# A minibinder against the molybdopterin-guanine dinucleotide biosynthesis adapter protein

Target sequence: MSSDDPKRGTLTVLQVVGPSDTGKTTLLERLVEQFGERTDGRIATVKAIHHDVEPDTPGEDTHRHRTAGADTAIGITPSLSFRITPGGKGDDDVAALESVLADLERDGYDVALVEGFTAAGLPAVVLGTAGLHEAERERDGRVIAAGETADDVDLEAVLAYLTPR

Starting binder sequence: SEELRLSRSARGYYDYLRSALLREGASEADAITVAEAFARAFDELGIRDPNVIMVITREGGRYRIELRLLDSAQ

Co-folded model of the target and the binder:
Amino acid sequence: MSSDDPKRGTLTVLQVVGPSDTGKTTLLERLVEQFGERTDGRIATVKAIHHDVEPDTPGEDTHRHRTAGADTAIGITPSLSFRITPGGKGDDDVAALESVLADLERDGYDVALVEGFTAAGLPAVVLGTAGLHEAERERDGRVIAAGETADDVDLEAVLAYLTPR
Amino acid sequence: SEELRLSRSARGYYDYLRSALLREGASEADAITVAEAFARAFDELGIRDPNVIMVITREGGRYRIELRLLDSAQ
Repeated sequence: MSSDDPKRGTLTVLQVVGPSDTGKTTLLERLVEQFGERTDGRIATVKAIHHDVEPDTPGEDTHRHRTAGADTAIGITPSLSFRITPGGKGDDDVAALESVLADLERDGYDVALVEGFTAAGLPAVVLGTAGLHEAERERDGRVIAAGETADDVDLEAVLAYLTPR
Repeated sequence: SEELRLSRSARGYYDYLRSALLREGASEADAITVAEAFARAFDELGIRDPNVIMVITREGGRYRIELRLLDSAQ
């Protein structure tokens, strides 16, 4: 019979994958803006931050310490709430992403835009296509759009995917 | 004192998050509060090569920021 088809149906997930300098962040920003202009839907963006920050130079800084009892930090202001949660289960970035997406779906979000997490294999826009093998471009039929840079992507096709009709 | 006693990498995360939050419309005070909390947690955990997932959600004029610190033990 009808599957699990909650109030909004299903969270629509879109990855944007590709090499640095292909405009992944730029494309995400355009999609958030255009989605908000077209609907009142709830949208989230998810990204990994793992090499955008210069690491410590060996021998330069030694005051970093391990401490016991690292806990979640929570704060609330009139315009912002935040939560900082130490360590997820296991070391797998894909499992952590799946947990985040499950939480967003449970909370009633309509769209999640994911920057990176290439191994997740979710429906994606693929950037930097000139240097890719054909199999990578296809991703088992999970490619929503493709282009060399953000400017080469059929934005209307992506928005049609994100906004159900 | 919690100002600038951070390692170079923690300072980089502080600067990144503060700037990102300001771009998302957070007040300067809110951006500082979140960025300081993150940088402190980062240093206290002793993470050498952090993997952080940042989730930003928007509901009208409100924002929710969730930072998950992944301990990959690399």

The site on the target, the molybdopterin-guanine dinucleotide biosynthesis adapter protein, included a strand from R42 to I49, another from L80 to P86, a helix bearing V100, L104 and D107, and nearby loops. The 74-residue binder had two helices followed by two strands, and at the outset the model could not place it reliably on the target. All structures and binding effects here were computed, and none was measured. Each variant was made from the running best and compared with it.

## The binder's strands and their flanks

The first variant combined R to H at position 8 in helix 1, R to E at position 62 in strand 2, and S to N at position 72 in the tail. Without a settled pose, the old residues had no assignable contacts. It was inferior to the start by the score and remained unplaced.

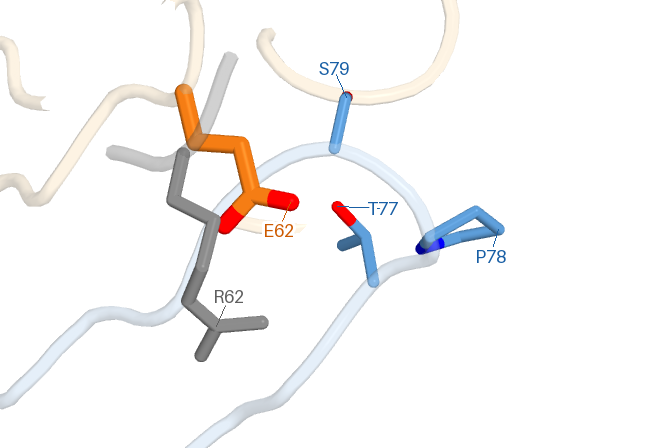
R to E at binder position 62, with the old side chain gray, the new one orange, and target T77, P78 and S79 blue. Only one of the repeated predictions is pictured each time, with dashes for its possible hydrogen bonds; only those that persist from model to model count as bonds in the text.

Next came Y to Q at position 13 in helix 1 and L to Q at position 69 in strand 2. The pair was predicted to be harmful. Both gave up hydrophobic surface, but there was no dependable pose to link that to the result.

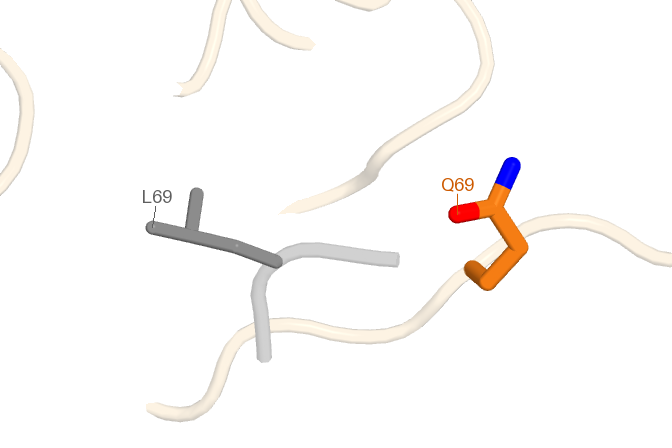
L to Q at binder position 69, with the old binder laid onto the new pose and no target residue near enough to draw.

R to Y at position 58 in strand 1 was paired with D to V at position 71 in the tail, removing two charges. This gave a poorer predicted binder, again without a defined interface.

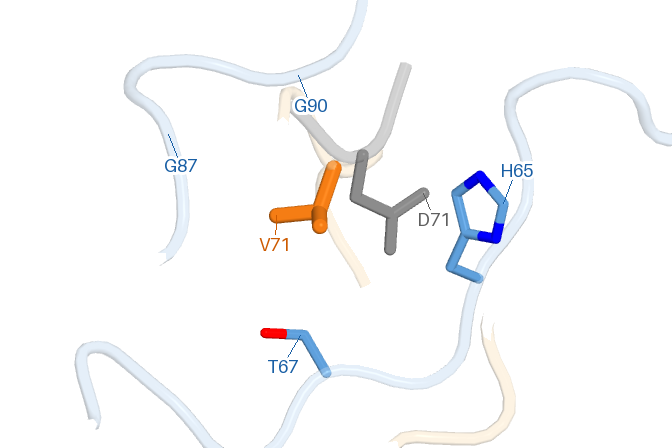
D to V at binder position 71, with target H65, T67, G87 and G90.

T to R at position 57 put a long, positive side chain on strand 1. The variant was less likely to bind, by the model, and its placement stayed uncertain.

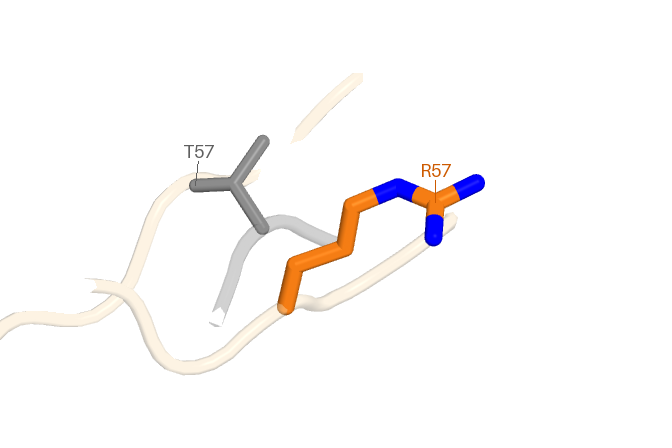
T to R at binder position 57, with the old binder superimposed on the new pose and no target residue within drawing range.

In the same strand, M to E at position 54 exchanged a hydrophobic side chain for an acid. It was inferior by the score, with no trustworthy contacts to explain why.

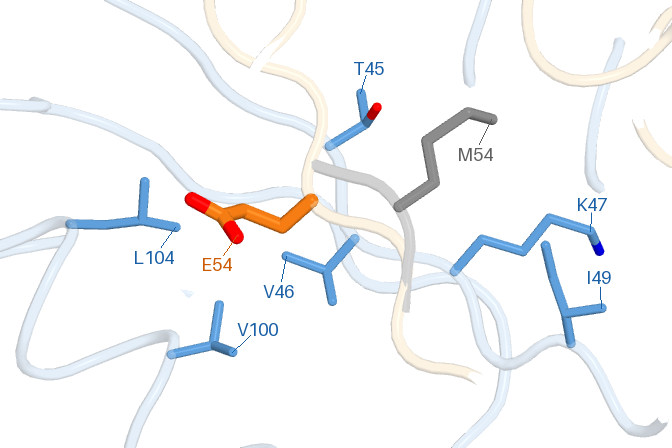
M to E at binder position 54, with target T45, V46, K47, I49, V100 and L104.

Another variant joined D to Y at position 49 in a loop, I to P at position 56 in strand 1, and R to K at position 62 in strand 2. The set was predicted to be harmful and found no clear pose. Proline lacks the amide hydrogen used in strand pairing, a possible cause, though it was not tested alone.

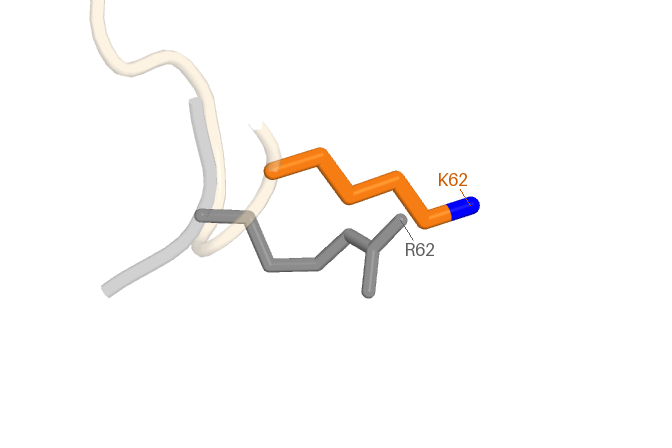
R to K at binder position 62, with the old binder laid onto the new pose and no target residue close enough to show.

N to S at position 51, at the start of strand 1, came with R to F at position 62; neither old residue had a defined partner. The variant was a better predicted binder and became the running best. The binder now had a clear pose, with its F62 lying against target P78, S79, L80 and S81, and its S51 just grazing target H50 and D93. An aromatic ring covering that turn could plausibly anchor strand 2, although the two replacements were not separated.

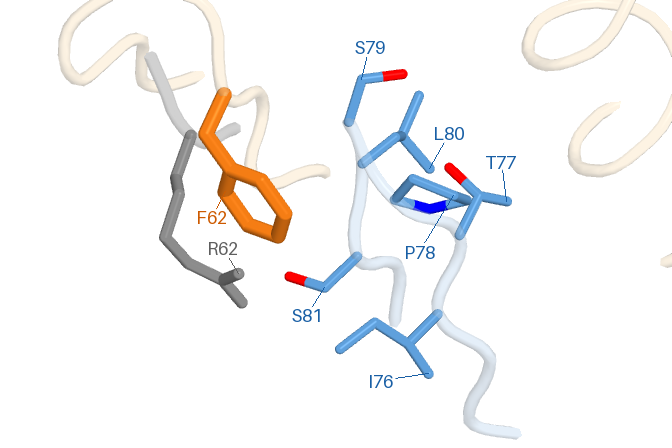
R to F at binder position 62, with target residues I76 through S81.

## Where binder and target strands meet

L to I at position 70 altered the end of strand 2, where leucine rested on target A96. The replacement was predicted to be harmless but no improvement, and was not kept. Isoleucine touched target D91 as well as A96, while binder L69 lost its packing against target I84, so gain and loss may have cancelled.

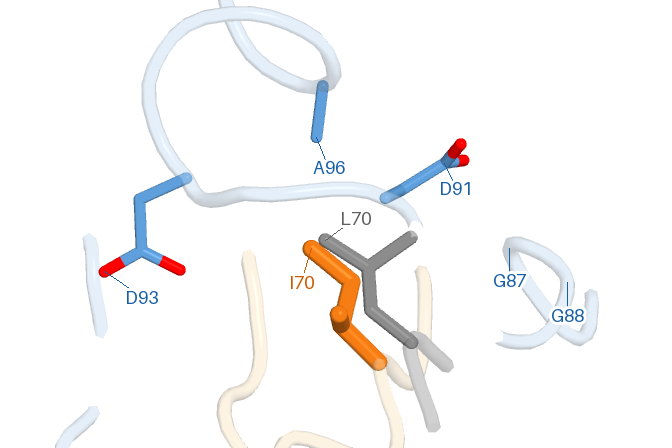
L to I at binder position 70, with target G87, G88, D91, D93 and A96.

Strand 2 then received F to R at position 62, R to F at position 64 and I to V at position 65. Binder F62 had covered the target's P78 turn, and binder R64 had sat near the like charges of target R42 and R83. Binder I65 had touched target L80 and F82, with backbone hydrogen bonds to S81 and R83. The combination was predicted to destabilize the complex, and the pose became uncertain. Lost packing may have outweighed any relief of repulsion, but no single replacement could be blamed.

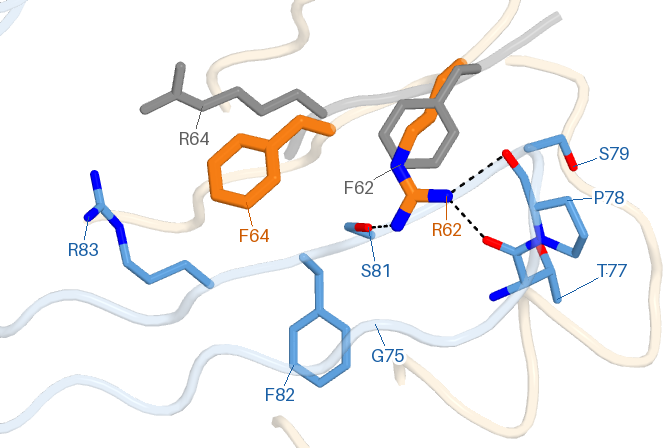
F to R at binder position 62 and R to F at 64, with target residues including P78, S79, S81, F82 and R83.

M to V at position 54 changed a residue that lay against target K47 and I49 and paired with the K47 backbone. The variant was far less likely to bind, by the model, and had no reliable placement. Methionine's long, flexible, nonpolar side chain probably suited this surface in a way that neither short valine nor the earlier glutamate could.

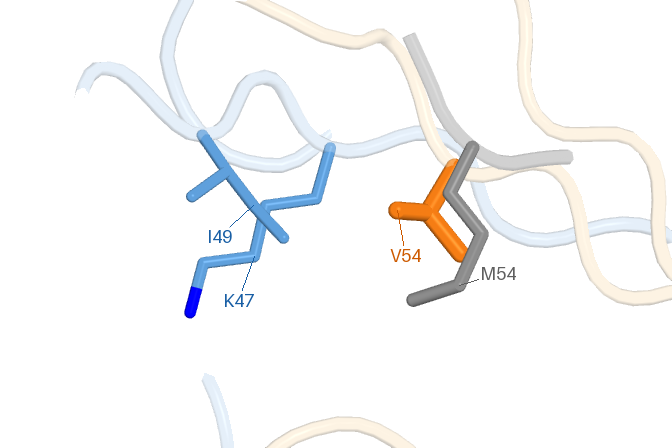
M to V at binder position 54, with target K47 and I49.

The next variant carried E to Q at position 24 in helix 1, D to S at position 30 in helix 2, and V to T at position 55 in strand 1. The glutamate had only brushed target T25 and K47. The aspartate had hydrogen-bonded to target T77 and S79 and leaned on T77 and L80, while the valine had nestled among target V46, V100 and L104. This was a far poorer predicted binder, without a settled pose. A hydroxyl in that hydrophobic patch or the loss of the aspartate's bonds could each have been responsible.

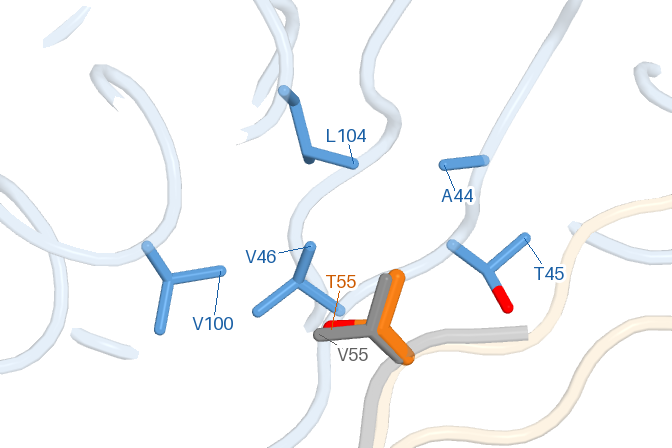
V to T at binder position 55, with target A44, T45, V46, V100 and L104.

I to V at position 65, on its own, trimmed one carbon from the side chain touching target L80 and F82. It was predicted to be harmful, and the model no longer placed the binder with confidence. This interface seemed sensitive to small changes, and the earlier variant containing this replacement therefore could not prove that binder F62 was essential.

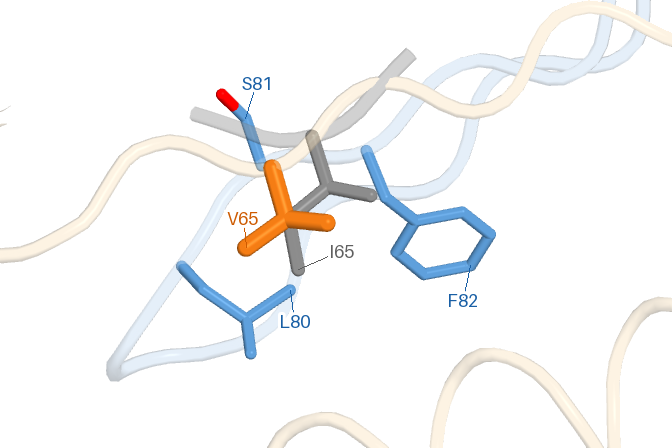
I to V at binder position 65, with target L80, S81 and F82.

## The target's L104 helix and F82 strand

T to R at position 57 was combined with L to V at position 69. The threonine had touched target A44 and Y109, hydrogen-bonding to the latter; the leucine had contacted target I84 and paired with the backbone of T85 and G87. Superior by the score, this variant became the running best. Binder R57 lay along target L104 and Y109 and formed a salt bridge with D107, while binder V69 kept the backbone bonds but lost the I84 contact. Binder S51 gained a hydrogen bond to target H50, binder R58 gained packing against target V32 and a backbone bond to I43, and binder D30 lost its bond to target S79.

Arginine's aliphatic stem and charged tip appeared well matched to a hydrophobic patch bordered by an acid. Yet alone it had been inferior in the starting design, so any benefit probably depended on the established pose or on the accompanying valine.

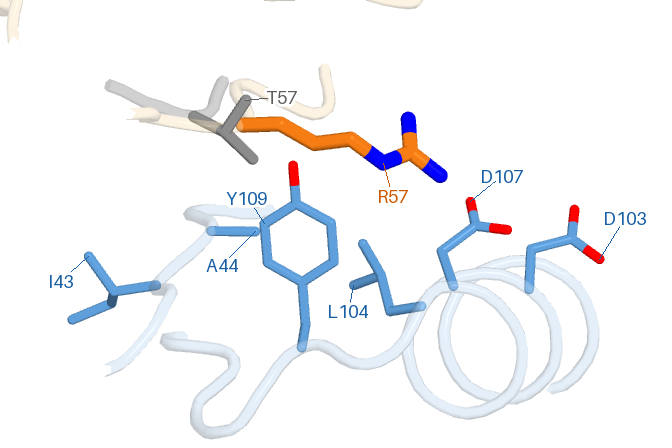
T to R at binder position 57, with target I43, A44, D103, L104, D107 and Y109.

I to V at position 65 was then made in this background, where isoleucine touched target F82 and paired with the backbone of S81 and R83. It was predicted to stabilize the complex and was carried forward. Valine kept those bonds and contacted both target L80 and F82, and binder D30 regained its hydrogen bond to target S79. The same replacement had thus given opposite outcomes, perhaps because the changes at binder positions 57 and 69 had reseated the strands.

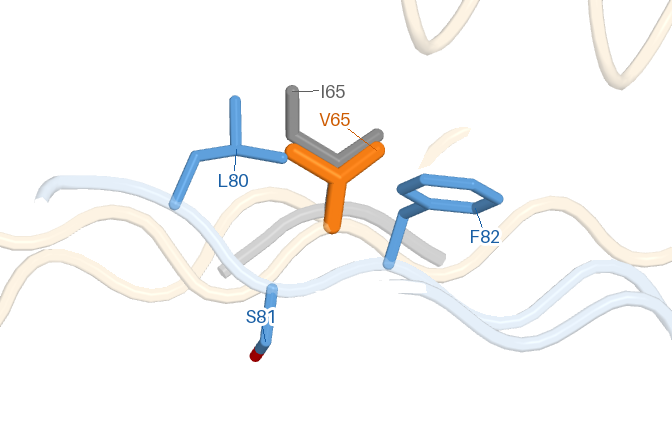
I to V at binder position 65, beside target L80, S81 and F82.

R to V at position 57 and V to H at position 65 together altered the residues facing target L104, D107 and Y109, and target L80 and F82, respectively. The result was far inferior by the score, with no dependable pose. Valine could not form the salt bridge, and histidine may have been too bulky and polar for its hydrophobic neighbours; their shares were unresolved.

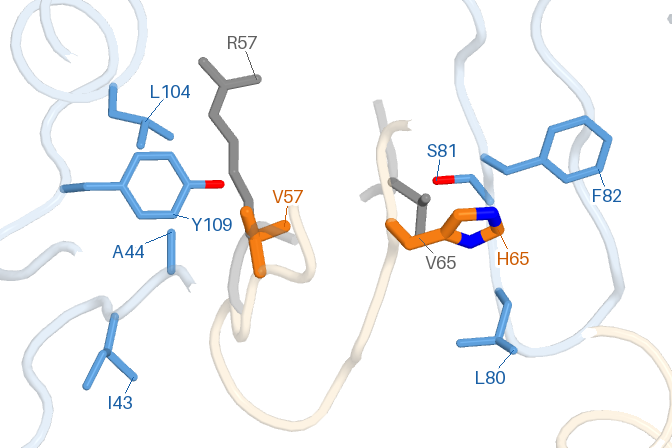
R to V at binder position 57 and V to H at 65, with target residues including L80, F82, L104 and Y109.

## The target loops from H50 to T67

S to R at position 7, in the loop before helix 1, enlarged a residue that only skimmed target D56. It was predicted to be very harmful, and the pose was lost despite the apparently complementary charge. Arginine may have crowded the site or removed a serine cap from the helix, but so light a contact did not explain so large an effect.

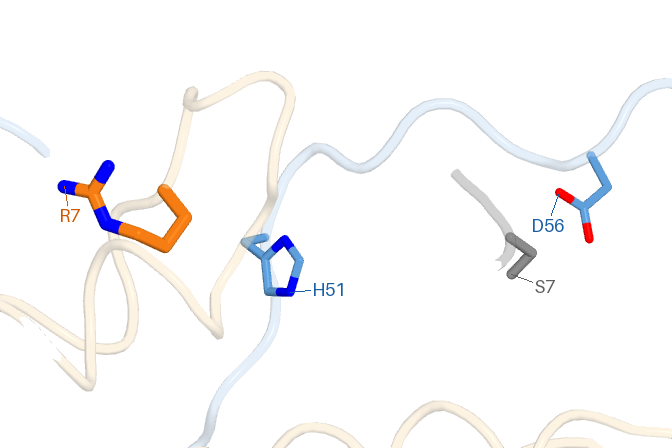
S to R at binder position 7, with the variant laid onto the earlier pose beside target H51 and D56.

E to A at position 44 in helix 2 came with D to N at position 49 and I to V at position 56. The glutamate had grazed target H65 and T67, the aspartate had no steady partner, and the isoleucine had paired with the backbone of target T45. The set was predicted to be helpful and became the running best. Binder A44 made a backbone hydrogen bond with target T67, binder N49 brushed target H51, and binder V56 kept the pairing. Binder Y13 and V52 lost their packing against target I49, and binder E24 lost a salt bridge to target K47. Alanine may have let helix 2 approach the loop, but these mixed changes singled out no cause.

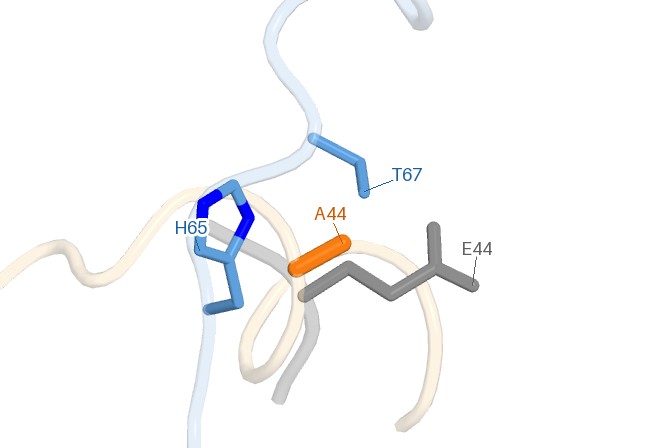
E to A at binder position 44, with target H65 and T67.

## The whole interface

That variant was the best overall: SEELRLSRSARGYYDYLRSALLREGASEADAITVAEAFARAFDALGIRNPSVIMVVRREGGFYRVELRVLDSAQ

It was a far better predicted binder than the start, with a confidently modelled interface. The binder residues that differed were A44, N49, S51, V56, R57, F62, V65 and V69.

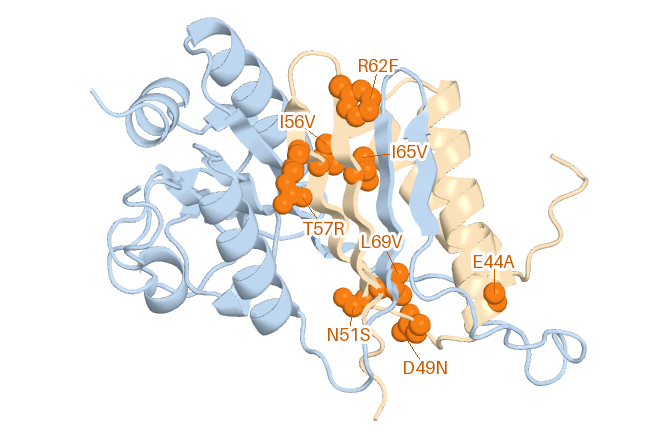
The final complex, with the target pale blue, the binder pale orange and side chains that differ from the start as orange spheres.

The predictions favored a binder that paired its backbone with both target strands: binder positions 52, 54, 56 and 58 with target I49, K47, T45 and I43, and binder positions 63, 65, 67 and 69 along target S79 to G87. On that frame they favored methionine at 54 against target I49, a nonpolar residue at 55 against target V46 and V100, an aromatic ring at 62 over the target's P78 turn, and a compact aliphatic residue at 65, whose preferred size depended on context. The favored polar partners were arginine at 57 for target D107, aspartate at 30 for target T77 and S79, and serine at 7 for target D56. Support for binder positions 30, 55, 57 and 62 came from contacts and combined replacements, and was therefore less direct.

The predictions argued against a short or acidic residue at binder position 54 and arginine at 7, and more tentatively against polar residues at 55 or 65 and proline within a pairing strand.